Mutating a minibinder against a HypC/HybG/HupF family chaperone

The target is a HypC/HybG/HupF family hydrogenase formation chaperone from the TACK group.

Target sequence: MCLGVPAKIVSIDKNTMIGIGDFGGVRRRIDLRLVPNVRVGEYVIVHAGAAIGKIDRREAEKTLSIWMEIMGLMGEESVRKTS

Starting binder sequence: SPEMERLEEEVRRRLRGAETAEEVKRILYDAAEEALGPDSPAYRIARRKLERVAEQMDDEDYVLMAKYIFAQPGLMALLIEKAREEAAQ

The predicted pose of the binder on its target:
Amino acid sequence: MCLGVPAKIVSIDKNTMIGIGDFGGVRRRIDLRLVPNVRVGEYVIVHAGAAIGKIDRREAEKTLSIWMEIMGLMGEESVRKTS
Amino acid sequence: SPEMERLEEEVRRRLRGAETAEEVKRILYDAAEEALGPDSPAYRIARRKLERVAEQMDDEDYVLMAKYIFAQPGLMALLIEKAREEAAQ
Repeated sequence: MCLGVPAKIVSIDKNTMIGIGDFGGVRRRIDLRLVPNVRVGEYVIVHAGAAIGKIDRREAEKTLSIWMEIMGLMGEESVRKTS
Repeated sequence: SPEMERLEEEVRRRLRGAETAEEVKRILYDAAEEALGPDSPAYRIARRKLERVAEQMDDEDYVLMAKYIFAQPGLMALLIEKAREEAAQ
């Protein structure tokens, strides 16, 4: 099972349906033709340079947790509180 | 630690410019080796953790996923810390 890469949409060129996505601080072009109703500020899952679905922020955050678990970085819930 | 903070900044900086899976792997494995020492048990554990991510996707997706993962503050440091803990068990 292949997980896509979450990205937050920063801008969209309406004529080409090419967007700029933010991949955790790195911006790259994304083909948005499979998600034509996506808007700036929404999240997508990217595979092979194309957005294959919309996700919400909670789903994007869960993707990071899945990868942390794959790397064995999730012991007991890793909560970093400032108290 | 200031040493770990500098290492993480270096990793993030290098990852921004990386274009291939080979470049990404070199950046991440070099950082783990620098922090943990070559051929140490902790380095082997850290490298295996990184390899699990690379095994899950093709090269193009891996480049973006690694950038996404290691842009998160403190995540390289956590990987190194966990590798040391596991080596000491």

All structures and changes in binding described here are computed predictions, and none has been checked by measurement.

The first variant carries p.Lys49Ala. In helix 3 of the binder, Lys49 hydrogen-bonds to the backbone of target Met71 and Gly72 and rests against Met71 and Leu73. The mutation is predicted to impair binding. No reliable pose emerges, but alanine presumably lacks the reach and the side-chain donor to keep those contacts.

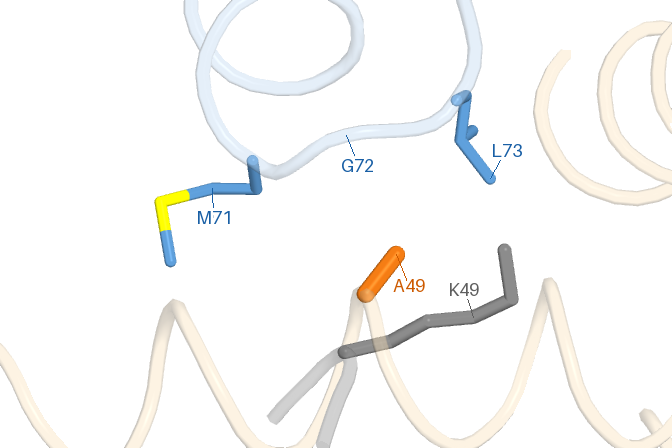
The p.Lys49Ala site, with the old side chain in gray, the new one in orange, and target Met71, Gly72 and Leu73 in blue. In every panel, a dashed line is a polar contact in that particular model; the text counts only contacts that most of the models share.

Further along helix 3, p.Gln56His replaces a glutamine that lies against target Trp67. It is predicted to be tolerated, without a gain, so the starting design stays. Histidine touches the same tryptophan, which suggests that either polar side chain can cover this part of the ring.

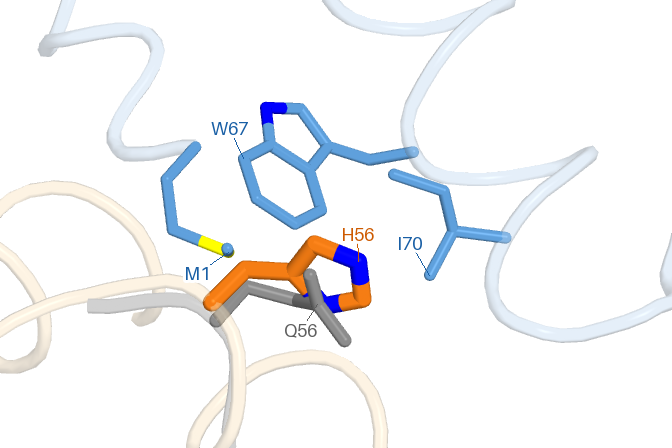
Mutation p.Gln56His beside target Met1, Trp67 and Ile70.

The next variant combines p.Lys49Arg, p.Tyr68Phe and p.Leu75Phe. The lysine bonds to the backbone of target Met71 and Gly72, the tyrosine touches target Pro6 and Leu64 and bonds to the Ala60 backbone, and the leucine meets target Met68. It scores below the starting design and cannot be placed with confidence. Loss of the tyrosine hydroxyl may contribute, though the three effects cannot be separated.

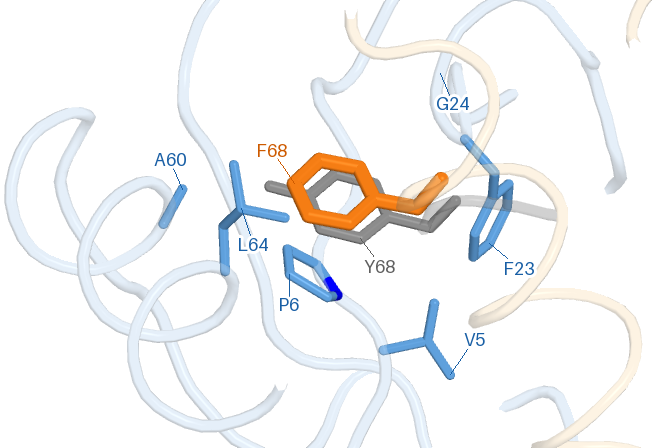
Mutation p.Tyr68Phe among target Pro6, Phe23, Ala60 and Leu64.

Another variant joins p.Lys67Arg, p.Phe70Trp and p.Lys82Tyr. The original residues touch target Val26, Met71 and Leu73, respectively, and binder Lys67 also sits near the like charge of target Arg28. The combination is predicted to be damaging. Its pose is uncertain, but arginine keeps the positive charge, and the larger rings may crowd their neighbours.

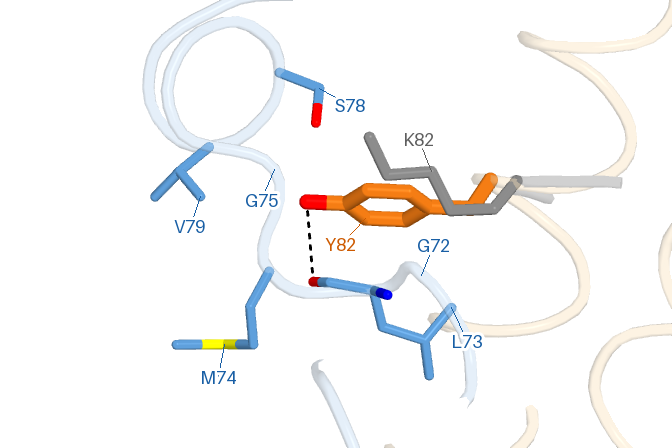
Mutation p.Lys82Tyr near target Gly72, Leu73 and Met74.

In helix 4, p.Leu64Arg and p.Met65Asp replace a leucine lying on target Val5, Phe23 and Arg28 and a methionine lying on target Val5 and Trp67. The pair is predicted to impair binding, and no dependable pose is found. A likely reason is that charged groups are costly to bury against a largely nonpolar patch.

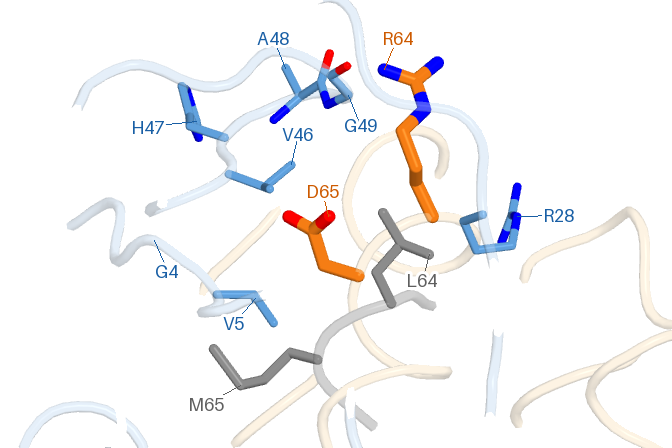
Mutations p.Leu64Arg and p.Met65Asp with target Val5, Arg28, Val46 and His47.

Next come p.Glu55Ala, p.Lys67Ile and p.Ile69Met. Binder Glu55, in helix 3, has no steady target contact. In helix 4, Lys67 touches target Val26 close to Arg28, and Ile69 touches target Trp67. This variant scores far above the starting design and becomes the best design so far, with all three mutations carried forward. The new Ile67 keeps the Val26 contact without the like charge, Met69 reaches target Leu64 and Met71 as well as Trp67, and Ala55 still has no stable partner. Relief of repulsion and broader nonpolar packing are both plausible causes, though no mutation is tested alone.

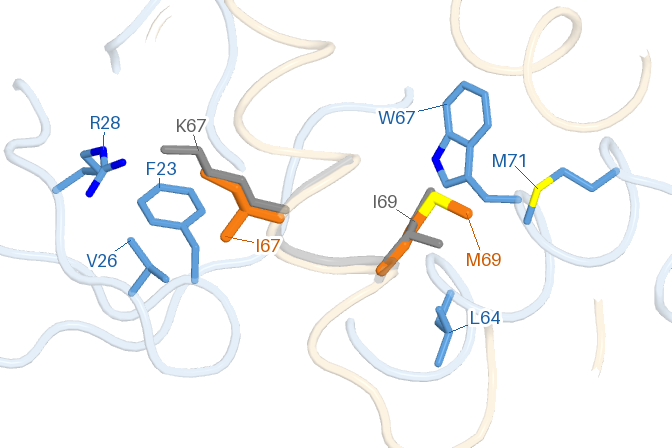
Mutations p.Lys67Ile and p.Ile69Met with target Val26, Arg28, Leu64, Trp67 and Met71.

On this background, p.Lys49Asn, p.Met57Arg and p.Gln72Arg change the backbone-bonding lysine and two loop residues that touch target Trp67 and Leu64, respectively. The set is predicted to be severely damaging. Binder Asn49 keeps target Met71 but loses Gly72 and Leu73. The arginines retain the old contacts and add hydrogen bonds to the backbone of target Leu3 and Gly24, while binder Met69 gains target Met68. The shorter reach at position 49, or the new charges beside nonpolar residues, may outweigh these additions.

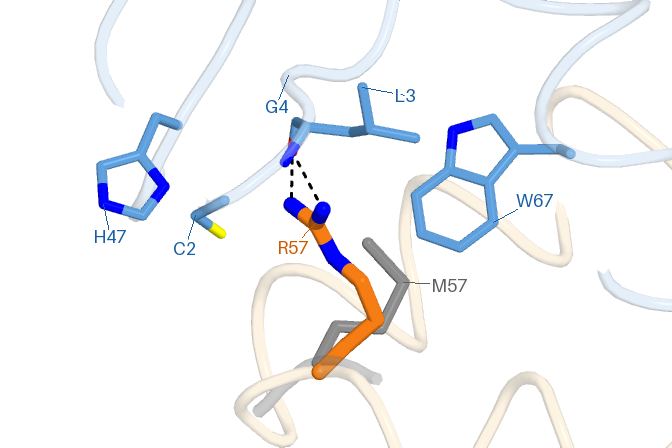
Mutation p.Met57Arg near target Leu3, His47 and Trp67.

In helix 1, p.Arg16Met replaces an arginine that leans on target Val26 and uses its own backbone to hydrogen-bond with target Arg28. The variant scores below the best design so far. Methionine preserves both interactions, so the contacts do not explain the result.

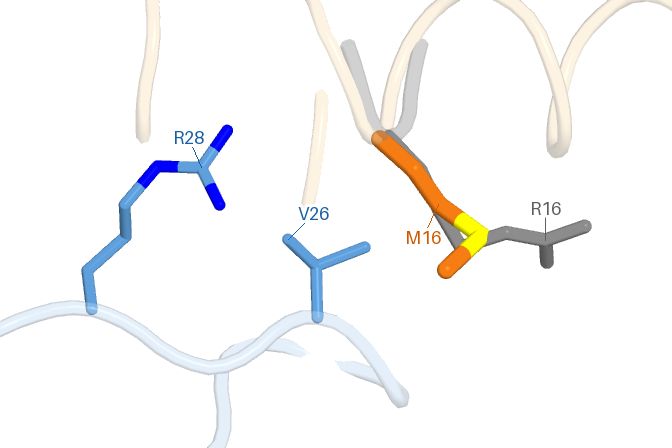
Mutation p.Arg16Met beside target Val26 and Arg28.

The pair p.Met65Leu and p.Leu79Thr alters the methionine on target Val5 and Trp67 and a helix 5 leucine on target Leu73. It scores about level with the best design so far and is not kept. Binder Leu65 holds the same partners, Thr79 shifts to target Met71, and binder Met69 loses its contact with that residue. Leucine appears to be a workable nonpolar substitute at position 65, at least in this pairing.

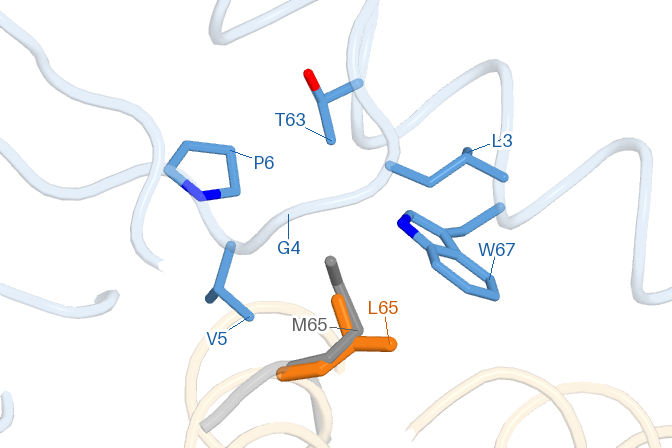
Mutation p.Met65Leu with target Val5, Pro6 and Trp67.

With p.Glu86Tyr, the change falls on a helix 5 glutamate that only grazes target Gly72. It is predicted to impair binding. The tyrosine forms a hydrogen bond to the Gly72 backbone, so the contacts offer no clear cause, and an added bond evidently does not guarantee a better prediction.

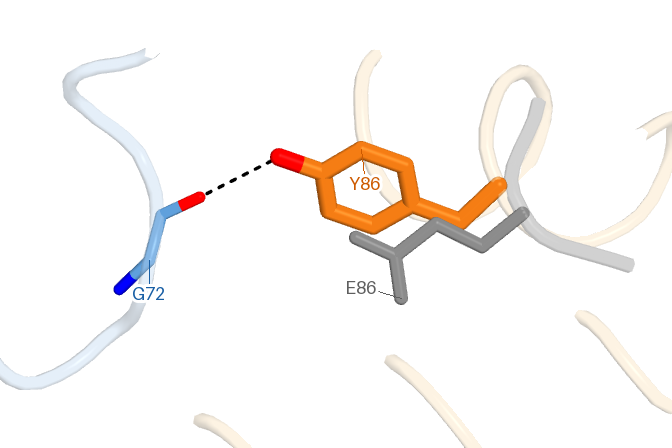
Mutation p.Glu86Tyr next to target Gly72.

The following variant pairs p.Lys49Arg with p.Ala71Asp. The lysine engages target Met71, Gly72 and Leu73, while the alanine, in helix 4, sits against target Gly24. The result scores far below the best design so far. Binder Arg49 still touches Met71 and bonds to Gly72, but loses the Met71 hydrogen bond and the Leu73 contact, and Asp71 stays against Gly24. Elsewhere, binder Arg16 loses its bond to target Arg28, and binder Leu75 gains target Met71. Arginine may fit the backbone site less well, and a carboxylate pressed against glycine may be poorly solvated.

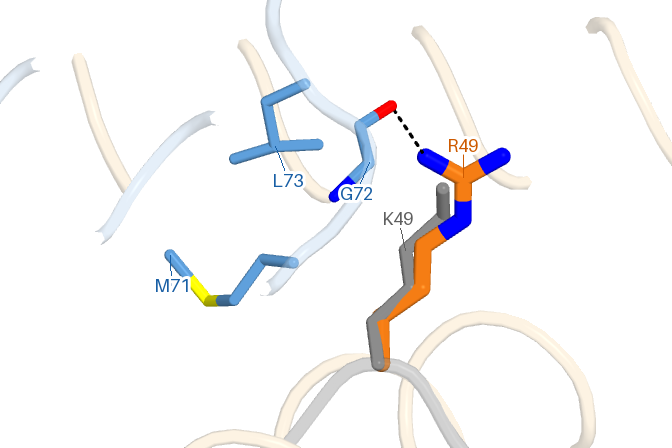
Mutation p.Lys49Arg with target Met71, Gly72 and Leu73.

Two helix 4 mutations, p.Glu60Trp and p.Tyr68Asp, come next. The glutamate touches target Ala48 and bonds to the Gly49 backbone, and the tyrosine spans target Pro6, Ala60 and Leu64. Together they are predicted to impair binding greatly, leaving no trustworthy pose. Exchanging an aromatic ring for a short, charged group probably removes useful packing, although the tryptophan may also contribute.

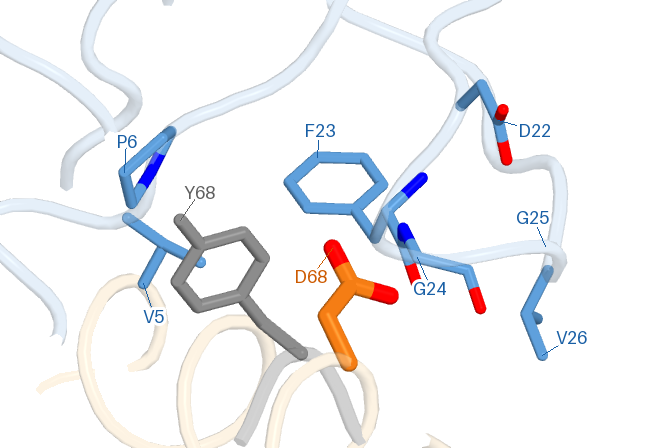
Mutation p.Tyr68Asp, with the variant laid onto the earlier design's pose, near target Val5, Pro6 and Phe23.

Another combination is p.Lys49Phe, p.Asp61Val and p.Met65Tyr. Besides the lysine at target Met71 to Leu73 and the methionine on target Val5 and Trp67, it changes an aspartate that hydrogen-bonds to target His47 and the Ala48 backbone. It is predicted to be highly damaging, and its placement is unresolved. Neither phenylalanine nor valine can form side-chain hydrogen bonds, and tyrosine may be too bulky where methionine and leucine fit.

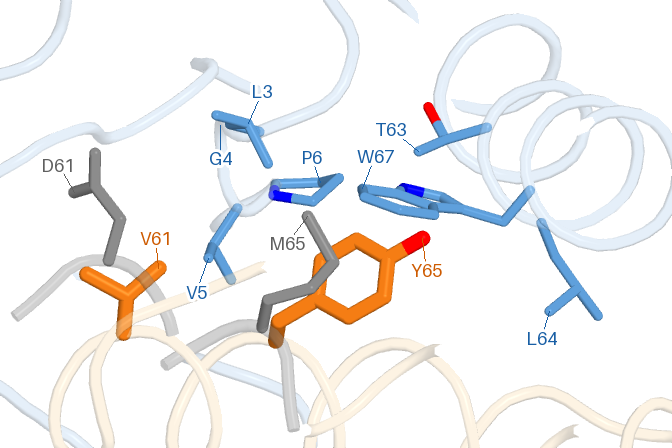
Mutations p.Asp61Val and p.Met65Tyr with target Leu3, Val5, Pro6 and Trp67.

On its own, p.Tyr68His changes the ring that contacts target Pro6 and Leu64 and bonds to the Ala60 backbone. This variant scores below the best design so far. Histidine touches target Pro6 and Phe23 but loses Leu64 and the Ala60 bond. The site seems to need both a large ring and a far-reaching hydroxyl, which would also fit the phenylalanine and aspartate variants.

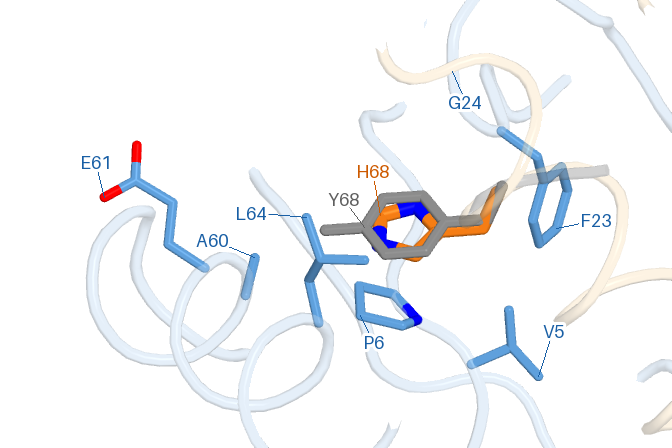
Mutation p.Tyr68His among target Pro6, Phe23, Ala60 and Leu64.

The set p.Glu60Val, p.Leu79Glu and p.Glu86Leu replaces residues that meet target Ala48 and Gly49, rest on Leu73, and brush Gly72, respectively. It is predicted to impair binding strongly. With no reliable pose the cause is uncertain, but a lost hydrogen bond at binder position 60 and a new charge beside target Leu73 are candidates.

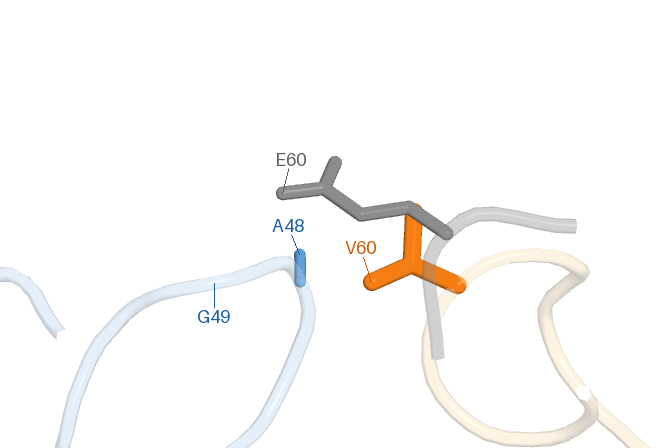
Mutation p.Glu60Val beside target Ala48 and Gly49.

In helix 5, p.Leu75Met replaces a leucine that contacts target Met68. The mutation is predicted to be advantageous and joins the best design so far. Methionine keeps that contact and also reaches target Leu64. Its longer, flexible chain probably follows the nonpolar face of the target helix more closely than branched leucine does.

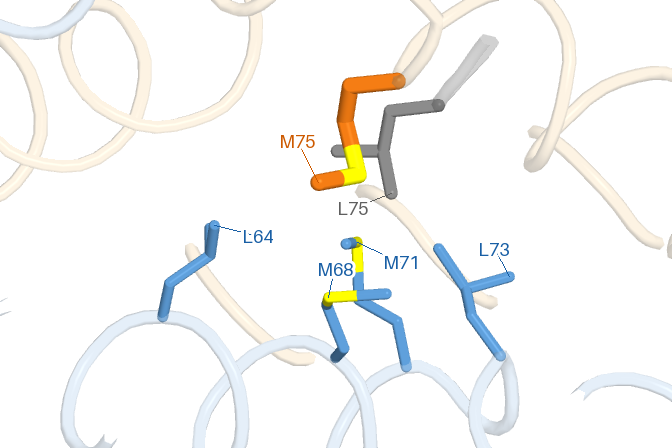
Mutation p.Leu75Met with target Leu64, Met68, Met71 and Leu73.

From there, p.Leu64Ala, p.Ala71Leu and p.Gln72Asn are made together. The leucine covers target Val5, Phe23 and Arg28, the alanine meets target Gly24, and the glutamine touches target Leu64. The variant scores far below the best design so far and has no convincing pose. Alanine may leave a hollow at binder position 64, while leucine may overfill the space at 71.

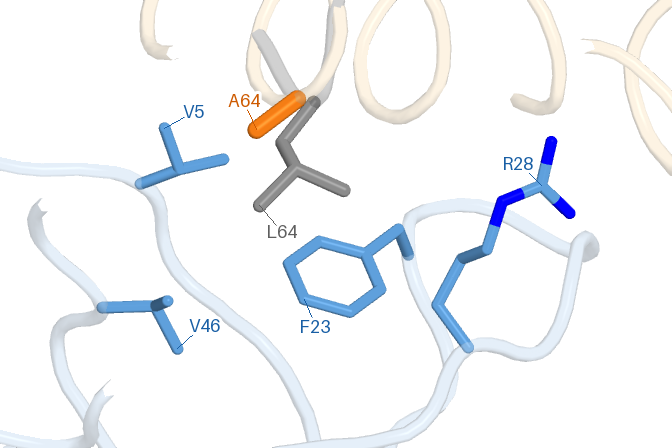
Mutation p.Leu64Ala, with the variant laid onto the earlier design's pose, near target Val5, Phe23, Arg28 and Val46.

A further variant carries p.Arg16Met, p.Glu60Phe and p.Leu79Trp. The arginine contacts target Val26 and Arg28, the glutamate contacts Ala48 and Gly49, and the leucine now only skims Leu73. The set is predicted to be very damaging. The binder adopts a different pose, with Met16 on target Val5, Phe60 on Ile45 and Trp79 on Met71. The large rings may be hard to accommodate in the earlier arrangement, and p.Arg16Met is already unfavorable alone.

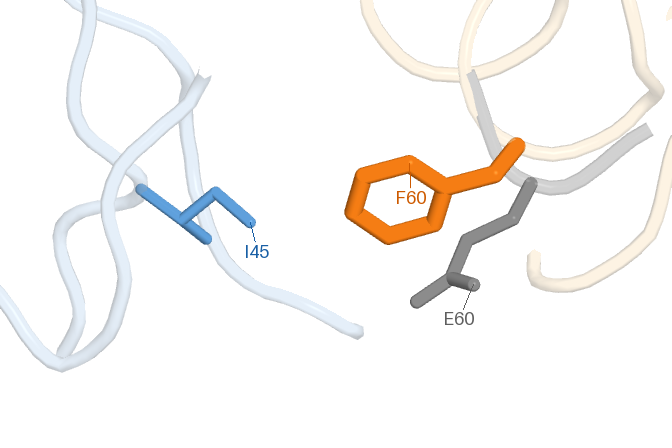
Mutation p.Glu60Phe, with the old binder laid onto the new pose, beside target Ile45.

In helix 4, p.Ala66Met and p.Ala71Gly change one alanine with no steady target contact and another that sits against target Gly24. The pair is predicted to improve binding, and both mutations are kept. Binder Met66 has no stable target partner either, and Gly71 only brushes Gly24. Binder Met69 gains target Met68, while Lys49 loses target Leu73. Removing the methyl group may let the helix settle, consistent with the poorer variants bearing aspartate or leucine at 71, but Met66 could also act indirectly.

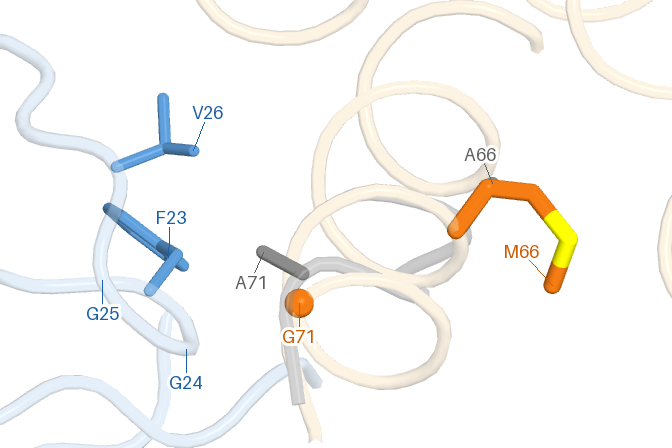
Mutations p.Ala66Met and p.Ala71Gly with target Phe23, Gly24, Gly25 and Val26.

The best design overall carries p.Glu55Ala, p.Ala66Met, p.Lys67Ile, p.Ile69Met, p.Ala71Gly and p.Leu75Met. It scores far above the starting design, and its interface is predicted with confidence.

Final binder sequence: SPEMERLEEEVRRRLRGAETAEEVKRILYDAAEEALGPDSPAYRIARRKLERVAAQMDDEDYVLMMIYMFGQPGMMALLIEKAREEAAQ

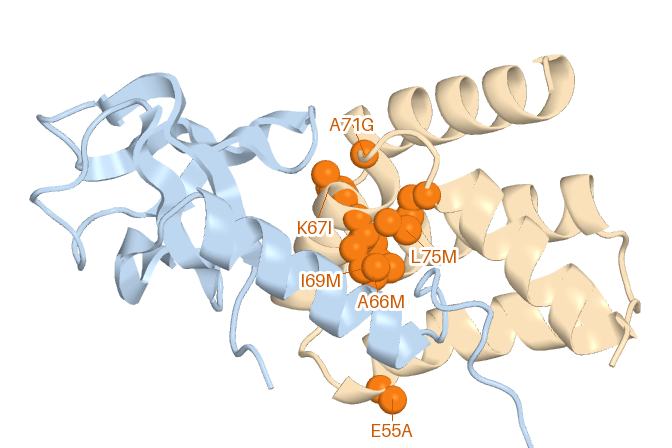
The whole final complex, with the target in pale blue, the binder in pale orange, and side chains that differ from the start as orange spheres.

Against this target, the predictions favor a largely nonpolar helix 4 at the centre of the interface. Binder Leu64 and Ile67 cover the patch formed by target Val5, Phe23 and Val26, while methionine, or apparently leucine, at position 65 bridges Val5 and Trp67. Flexible methionines at binder positions 69 and 75 suit the target helix bearing Leu64, Trp67, Met68 and Met71, and position 71 seems best kept very small. Of the retained mutations, only p.Leu75Met shows its predicted benefit in isolation.

Around this core, the predictions favor keeping the binder side chains that hydrogen-bond to the target backbone. Single mutations support Lys49 and Tyr68, whereas the case for Asp61 rests on a combined variant. Binder Arg16 and Glu86 are also preferred to the replacements tried, for reasons the contacts do not reveal. The changes to avoid, judging mostly from combined mutations, are charges on the nonpolar patches, a positive residue at binder position 67 near target Arg28, larger side chains against target Gly24, and nonpolar replacements for binder Glu60.